Sequence edits in a minibinder against a DUF1569 protein

The target was a DUF1569 domain-containing protein from Bacteroidota.

Target sequence: METIFNQKTVDGLTDRINQLKTTNNAQWGKMNAYQMLKHCTLSEEMFQGKRQYKRLFMGKLFGRMALNGILKDDKPMKKNQPTHPEFKIKGNGNFETEKAKWIDLLNGYNGFSNTNFVHPFFGKMTKEEIGKYIFKHTDHHLRQFGK

Starting binder: SEEELEKEVEDFFEGRDITVRLAIKMLRIAVKRAKKNGIEDTKEAKEYEKKLKELEAFTKKNPELNDLKLSDEAKEKPAEEQLEFLIDLSKKLQ

Predicted complex (target, then binder):
Amino acid sequence: METIFNQKTVDGLTDRINQLKTTNNAQWGKMNAYQMLKHCTLSEEMFQGKRQYKRLFMGKLFGRMALNGILKDDKPMKKNQPTHPEFKIKGNGNFETEKAKWIDLLNGYNGFSNTNFVHPFFGKMTKEEIGKYIFKHTDHHLRQFGK
Amino acid sequence: SEEELEKEVEDFFEGRDITVRLAIKMLRIAVKRAKKNGIEDTKEAKEYEKKLKELEAFTKKNPELNDLKLSDEAKEKPAEEQLEFLIDLSKKLQ
């Protein structure tokens, strides 16, 4: 399984991200291309310790099972995943700026030090689990926009 | 079976269609896990137990509605909001 901590993985994702345009449409869900970019940059900031979110009660009960299910194989994450309210983006911004920000954040995993990270839904994650999840989450949203 | 239950829980968090039947199963599991984890006295755990009792009463009166599904718009919401929509819908159909 690919991991964000492998530079070849980051390079491949970067090539896919660079193909995104404001005119790309979601193949499922309601996000536009900018909203997907902002959703993703907020997620990366959370993993890297630049933003914190409250632990979810439902996550205390089911978070480990849900994470294990996502990471059990190399299959893409399923379509129509529920969006956490904190990551549901309403509004607009600069597409090219947010795209560049996402690429910078993905390269930031090279110096990743937030190894005691606790995800608001999944709970405690090992560095290995973090690396695999970020690839699958990034791959999922790129597929959502045909990339 | 235990494998089937795990798949249903995975499907719930991976965004498959939520029925009243699935919501009841999830709430039963949530109440049991809250007890196992020692958090059954929290406000959130008590609210889930209440929601479970409400949905069970709904399906006892209306067993054909166990397969009632959410709209496509509702499916994009977090699981907690989806459960609340099901409870509100069940109250309207009584």

All structures were computer predictions, and the effect of each edit was inferred from the modelled interface rather than measured.

Mutant 1 changed the starting binder, the initial baseline, from E to F at position 14, R to P at 33 and E to D at 80. Binder E14 had formed a salt bridge with target K78, R33 had touched target F62 and hydrogen-bonded to the L61 backbone, and E80 had touched target M58. The mutant ranked worse. It had no reliable pose, but proline probably disturbed helix 2 and could not supply that hydrogen bond.

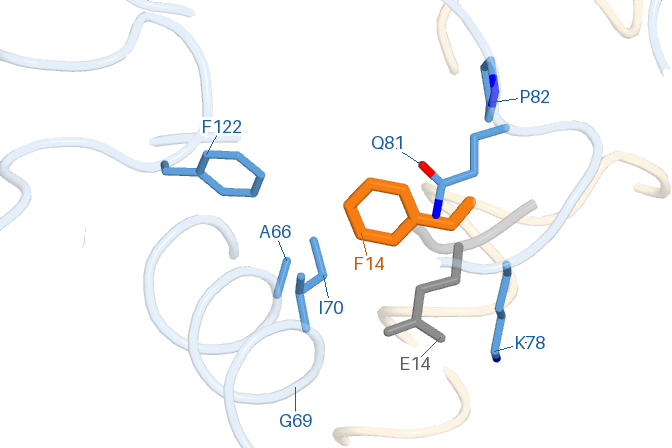
E to F at position 14 (old side chain gray, new orange), with target K78, Q81 and P82 in blue. Dashes in these pictures mark polar contacts in a single prediction; only those that persist from model to model count as bonds in the text.

Mutant 2 changed Y to D at position 48, E to Y at 76 and L to A at 83. Binder Y48 had rested against target F57, M58 and L61, and E76 against target K30, while L83 had no stable partner. It was predicted to bind worse. Its placement was uncertain, though aspartate likely suited that hydrophobic patch poorly.

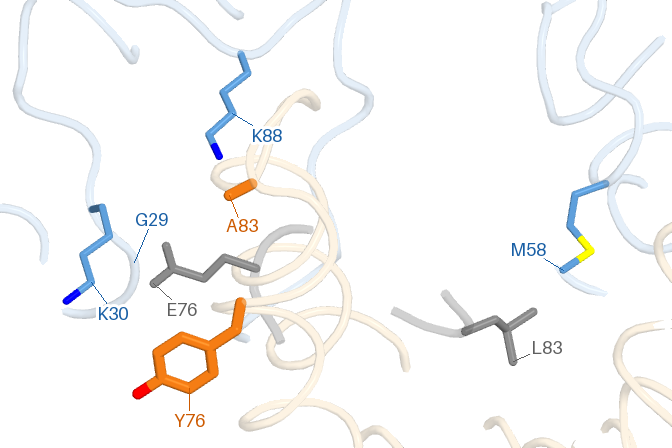
E to Y at 76 and L to A at 83, overlaid on the earlier pose, with target K30, M58 and K88.

Mutant 3 changed E to D at position 10, I to L at 39 and A to F at 79. Binder E10 had paired with target K72, I39 had touched target F57 and K60, and A79 had made no lasting contact. A large predicted gain made this the baseline. D10 now paired with target K78, L39 kept target F57, and F79 reached target M58. Binder E76 gained a salt bridge to target K88, while E14 lost its own. Covering the methionine with an aromatic ring may have helped, but no edit was tested alone.

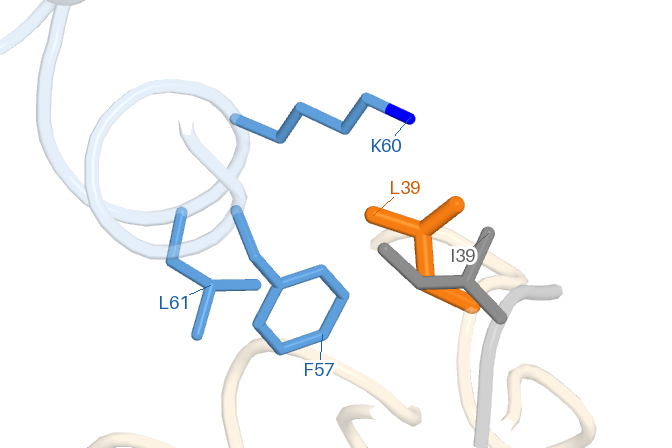
I to L at 39, with target F57, K60 and L61.

Mutant 4 changed D to E at position 11, E to G at 14 and I to K at 29. Binder D11 had no regular partner, E14 had grazed target K78, N80 and P82, and I29 had leaned on target F62. It ranked far worse. K29 scarcely reached that ring, suggesting a loss of hydrophobic packing, and glycine may have loosened helix 1.

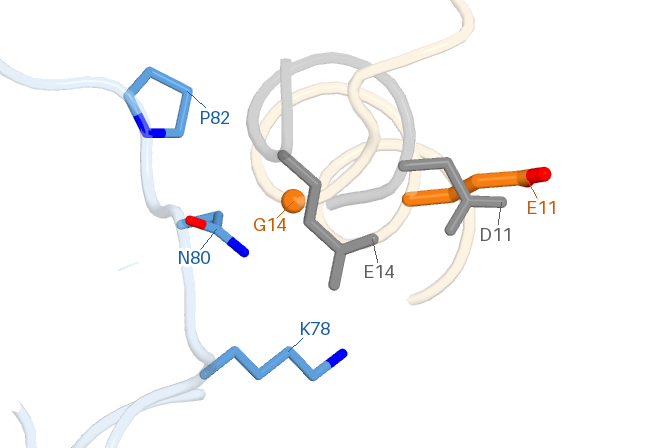
E to G at 14 and D to E at 11, with target K78, N80 and P82.

Mutant 5 changed E to R at position 6, which had touched target M65, and Y to H at 48, which had touched target F57 and M58. The predicted loss was large. No dependable pose emerged, leaving both the charge reversal and the smaller, more polar ring as possible causes.

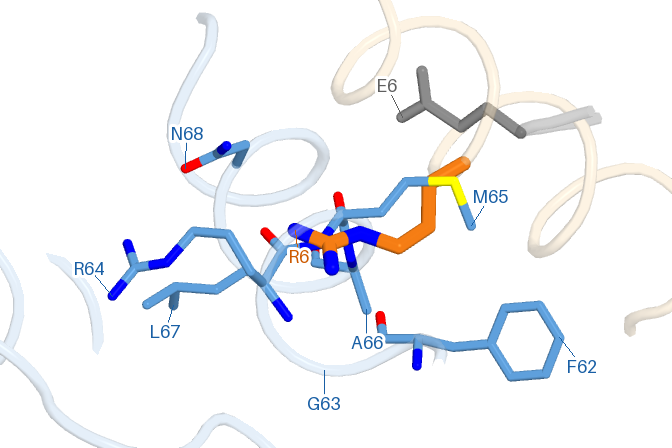
E to R at 6, overlaid on the earlier pose, with target R64 and M65.

Mutant 6 changed E to D at position 6, E to L at 76 and F to V at 79, whose target partners had been M65, K88 and M58, respectively. It underperformed badly in silico. The binder could not be placed reliably, but leucine cannot form a salt bridge, and the two shortened side chains may have packed less well.

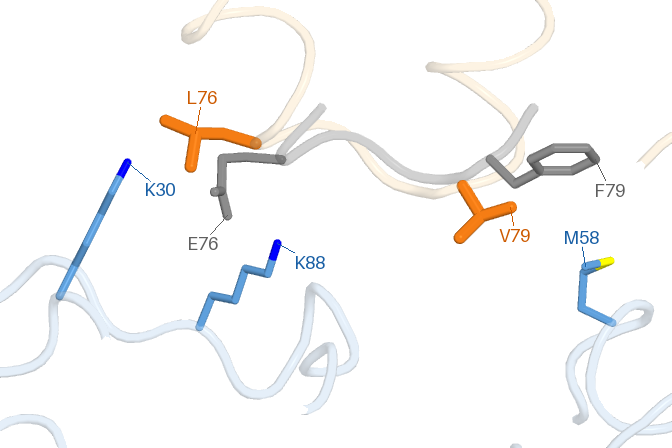
E to L at 76 and F to V at 79, overlaid on the earlier pose, with target K30, M58 and K88.

Mutant 7 changed V to T at position 9, R to K at 33 and L to A at 39. The old residues had touched target F62 and M65, L61 and F62, and F57, respectively. It was predicted to bind far worse. Those contacts survived, but binder K33 lacked arginine's hydrogen bond to the target L61 backbone, and the salt bridges to target K78 and K88 disappeared. These polar losses may explain the drop.

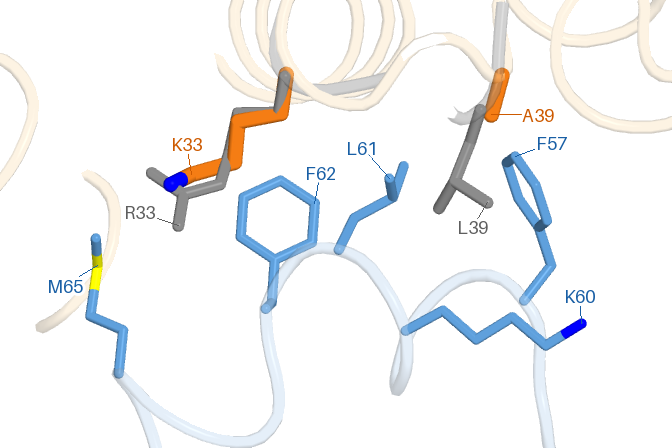
R to K at 33 and L to A at 39, with target F57, L61 and F62.

Mutant 8 changed V to L at position 9, A to Y at 30 and E to W at 76. Binder V9 had touched target F62 and M65, A30 had touched target F62, and E76 had paired with target K88. It ranked far worse. In an altered pose, L9 met target M58, Y30 met target L61, F62 and M65, and W76 found no stable partner. Added bulk probably displaced the binder.

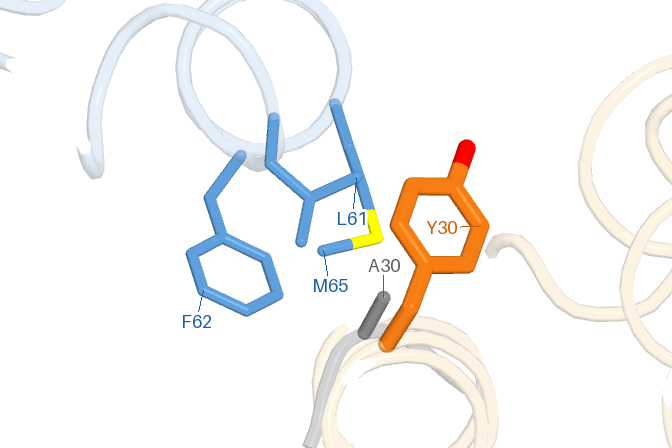
A to Y at 30, with target L61, F62 and M65 and the old binder overlaid on the new pose.

Mutant 9 changed D to E at position 11, which had no lasting contact, and N to M at 37, which had brushed target K60 and L61. Its ranking was essentially unchanged. Binder M37 settled against target L61 while L39 lost target F57, perhaps an even trade.

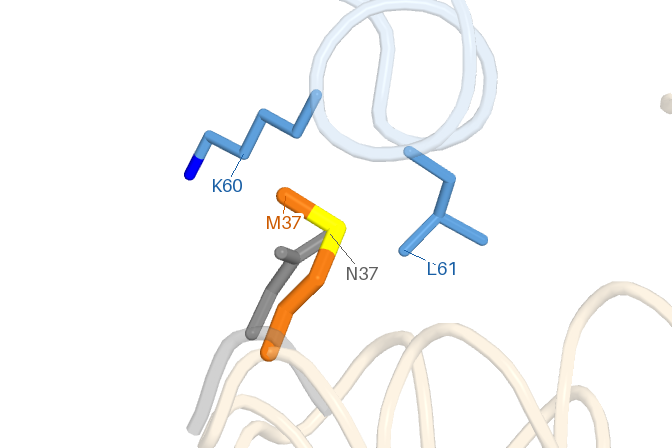
N to M at 37, with target K60 and L61.

Mutant 10 changed M to F at position 26, which had skimmed target M58, and A to L at 30, which had touched target F62. It ranked about level with the baseline. Binder F26 engaged target M58 and F62, and L30 engaged target M58 and L61. Lost contacts with target K88 and P85 may have offset this packing.

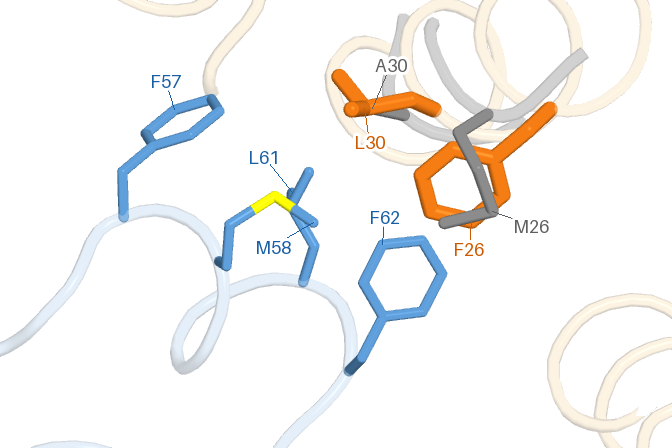
A to L at 30 and M to F at 26, with target M58, L61 and F62.

Mutant 11 changed E to K at position 6, V to Y at 9 and A to W at 34. Binder E6 and V9 had shared target M65, V9 had also touched target F62, and A34 had grazed target F57 and L61. A large predicted loss followed. With the pose uncertain, crowding by the new rings and charge reversal were only possible explanations.

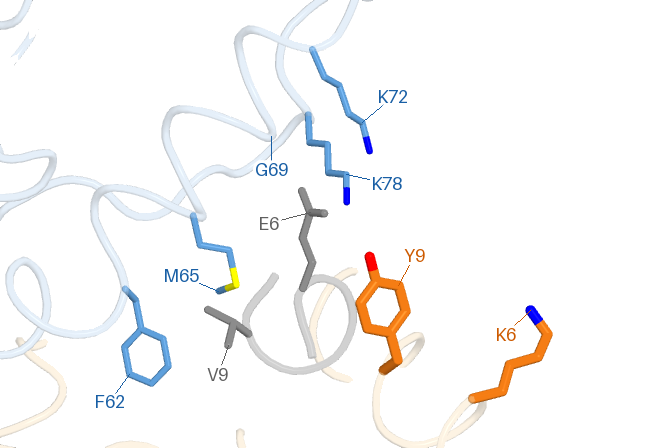
V to Y at 9 and E to K at 6, overlaid on the earlier pose, with target F62, M65 and K72.

Mutant 12 changed E to F at position 8 and D to E at 11, neither of which had consistently touched the target. Predicted binding stayed about the same. The new residues also lacked stable contacts, which probably explained the tolerance.

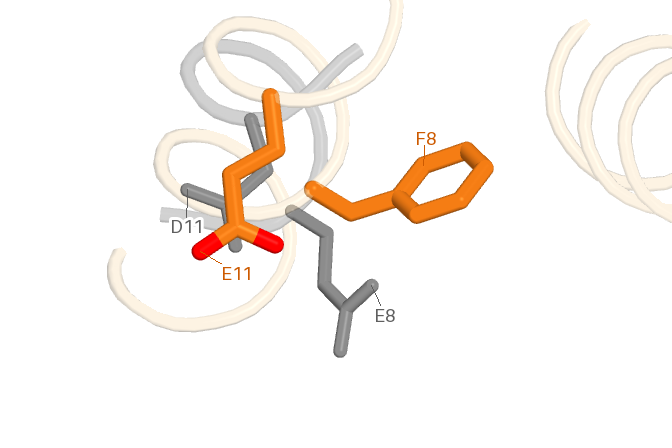
E to F at 8 and D to E at 11, with no target residue near enough to draw.

Mutant 13 changed E to K at position 6, V to I at 9 and E to K at 44. These had touched target M65, F62 and M65, and F57, respectively. It ranked far worse. No trustworthy pose was found, though the added positive charge may have been repelled by this lysine-rich site.

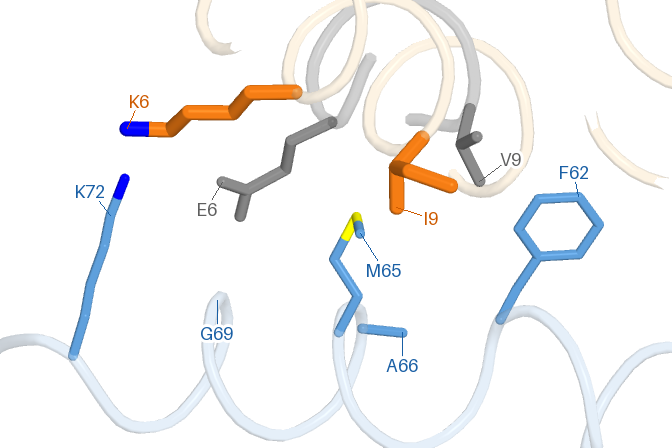
V to I at 9 and E to K at 6, with target F62, M65 and K72.

Mutant 14 changed E to G at position 14, which had brushed target K78, N80 and P82, and K to L at 77, a loop position without a regular partner. It underperformed in silico. Binder G14 only skimmed target K78 through Q81, and L77 grazed target K88. The contacts explained little, but glycine may have destabilized helix 1.

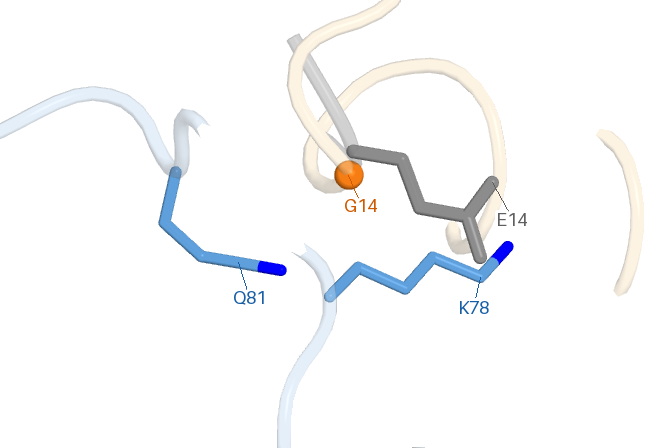
E to G at 14, with target K78 and Q81 and the old binder overlaid on the new pose.

Mutant 15 changed A to L at position 23, which had no stable target contact, and N to M at 37, which had brushed target K60 and L61. It was predicted to bind better and became the baseline. Binder M37 again met target L61 as L39 lost target F57, and binder K77 approached the like-charged target K90. Since M37 brought no gain in mutant 9, L23 may have contributed, perhaps through internal packing, as it did not engage the target.

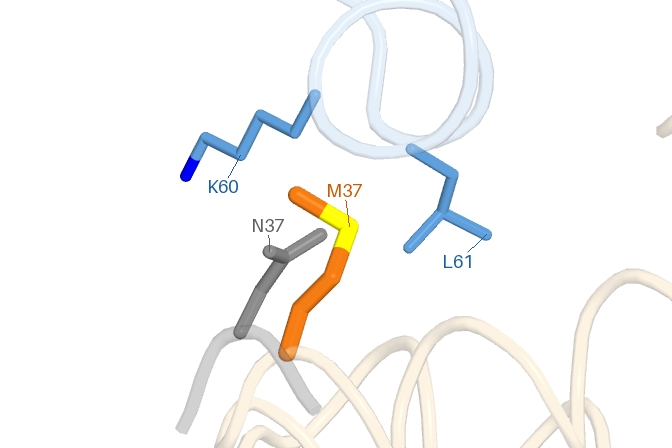
N to M at 37, beside target K60 and L61.

Mutant 16 changed D to E at position 11, E to G at 14 and L to F at 83. Binder E14 had lightly touched target K79 and N80, and the others had no lasting partners. The result was a predicted loss. G14 only grazed target N80, and E11 and F83 gained no contacts. Glycine in the helix was again a plausible cause.

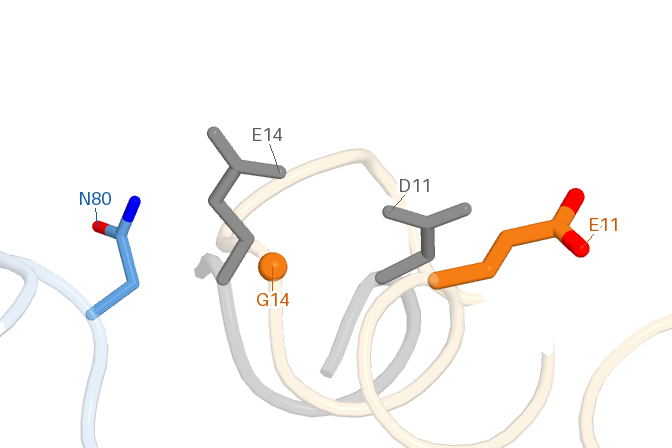
E to G at 14 and D to E at 11, with target N80.

Mutant 17 changed D to E at position 10, A to G at 30 and F to V at 79, whose target partners had been K78, F62 and M58, respectively. It was predicted to bind far worse. Binder E10 switched to target K72 and G69, G30 hardly reached target L61 and F62, and V79 kept target M58. The shifted salt bridge and thinner hydrophobic packing could both have contributed.

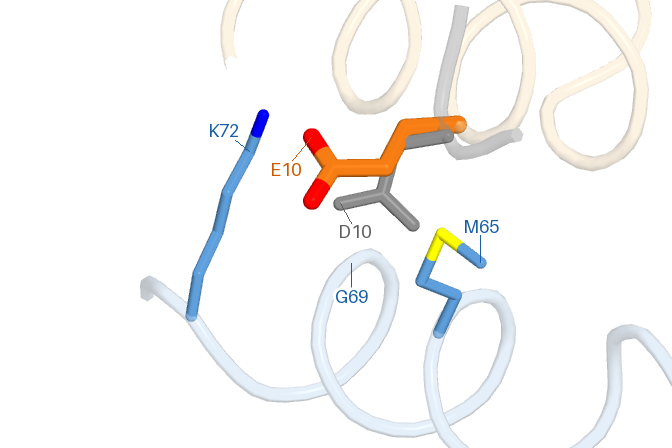
D to E at 10, with target G69 and K72 and the old binder overlaid on the new pose.

The best design was mutant 15, which ranked far better than the start and had a confidently predicted interface. It carried D10, L39 and F79 from mutant 3, plus L23 and M37.

Final binder: SEEELEKEVDDFFEGRDITVRLLIKMLRIAVKRAKKMGLEDTKEAKEYEKKLKELEAFTKKNPELNDLKLSDEAKEKPFEEQLEFLIDLSKKLQ

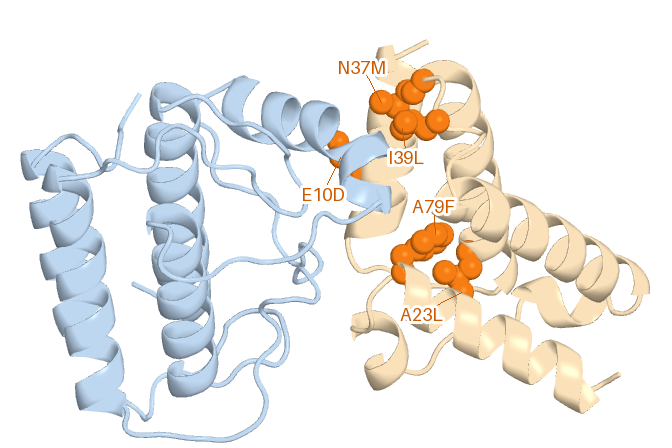
The final complex, with the target pale blue, the binder pale orange and side chains that differ from the start as orange spheres.

The predictions favored hydrophobic cover over target F57, M58, L61, F62 and M65. On the binder, this came from aliphatic L5, V9 and I29, small A30 and A45, flexible M26 and M37, and aromatic Y48 and F79. Binder R33 added a hydrogen bond to the target backbone that lysine did not reproduce. Acidic residues suited the surrounding lysines, with binder D10 paired to target K78, D72 to target K30, and E76 contacting target K30 and K88.

The predictions disfavored mutants with glycine or proline in the first two helices, positive charge at 6, 29 or 44, or replacements for binder V9, Y48, E76 or F79. Larger hydrophobic residues at 26 and 30 were tolerated as a pair, without a gain. Because every mutant combined edits, these preferences for individual positions remained inferences.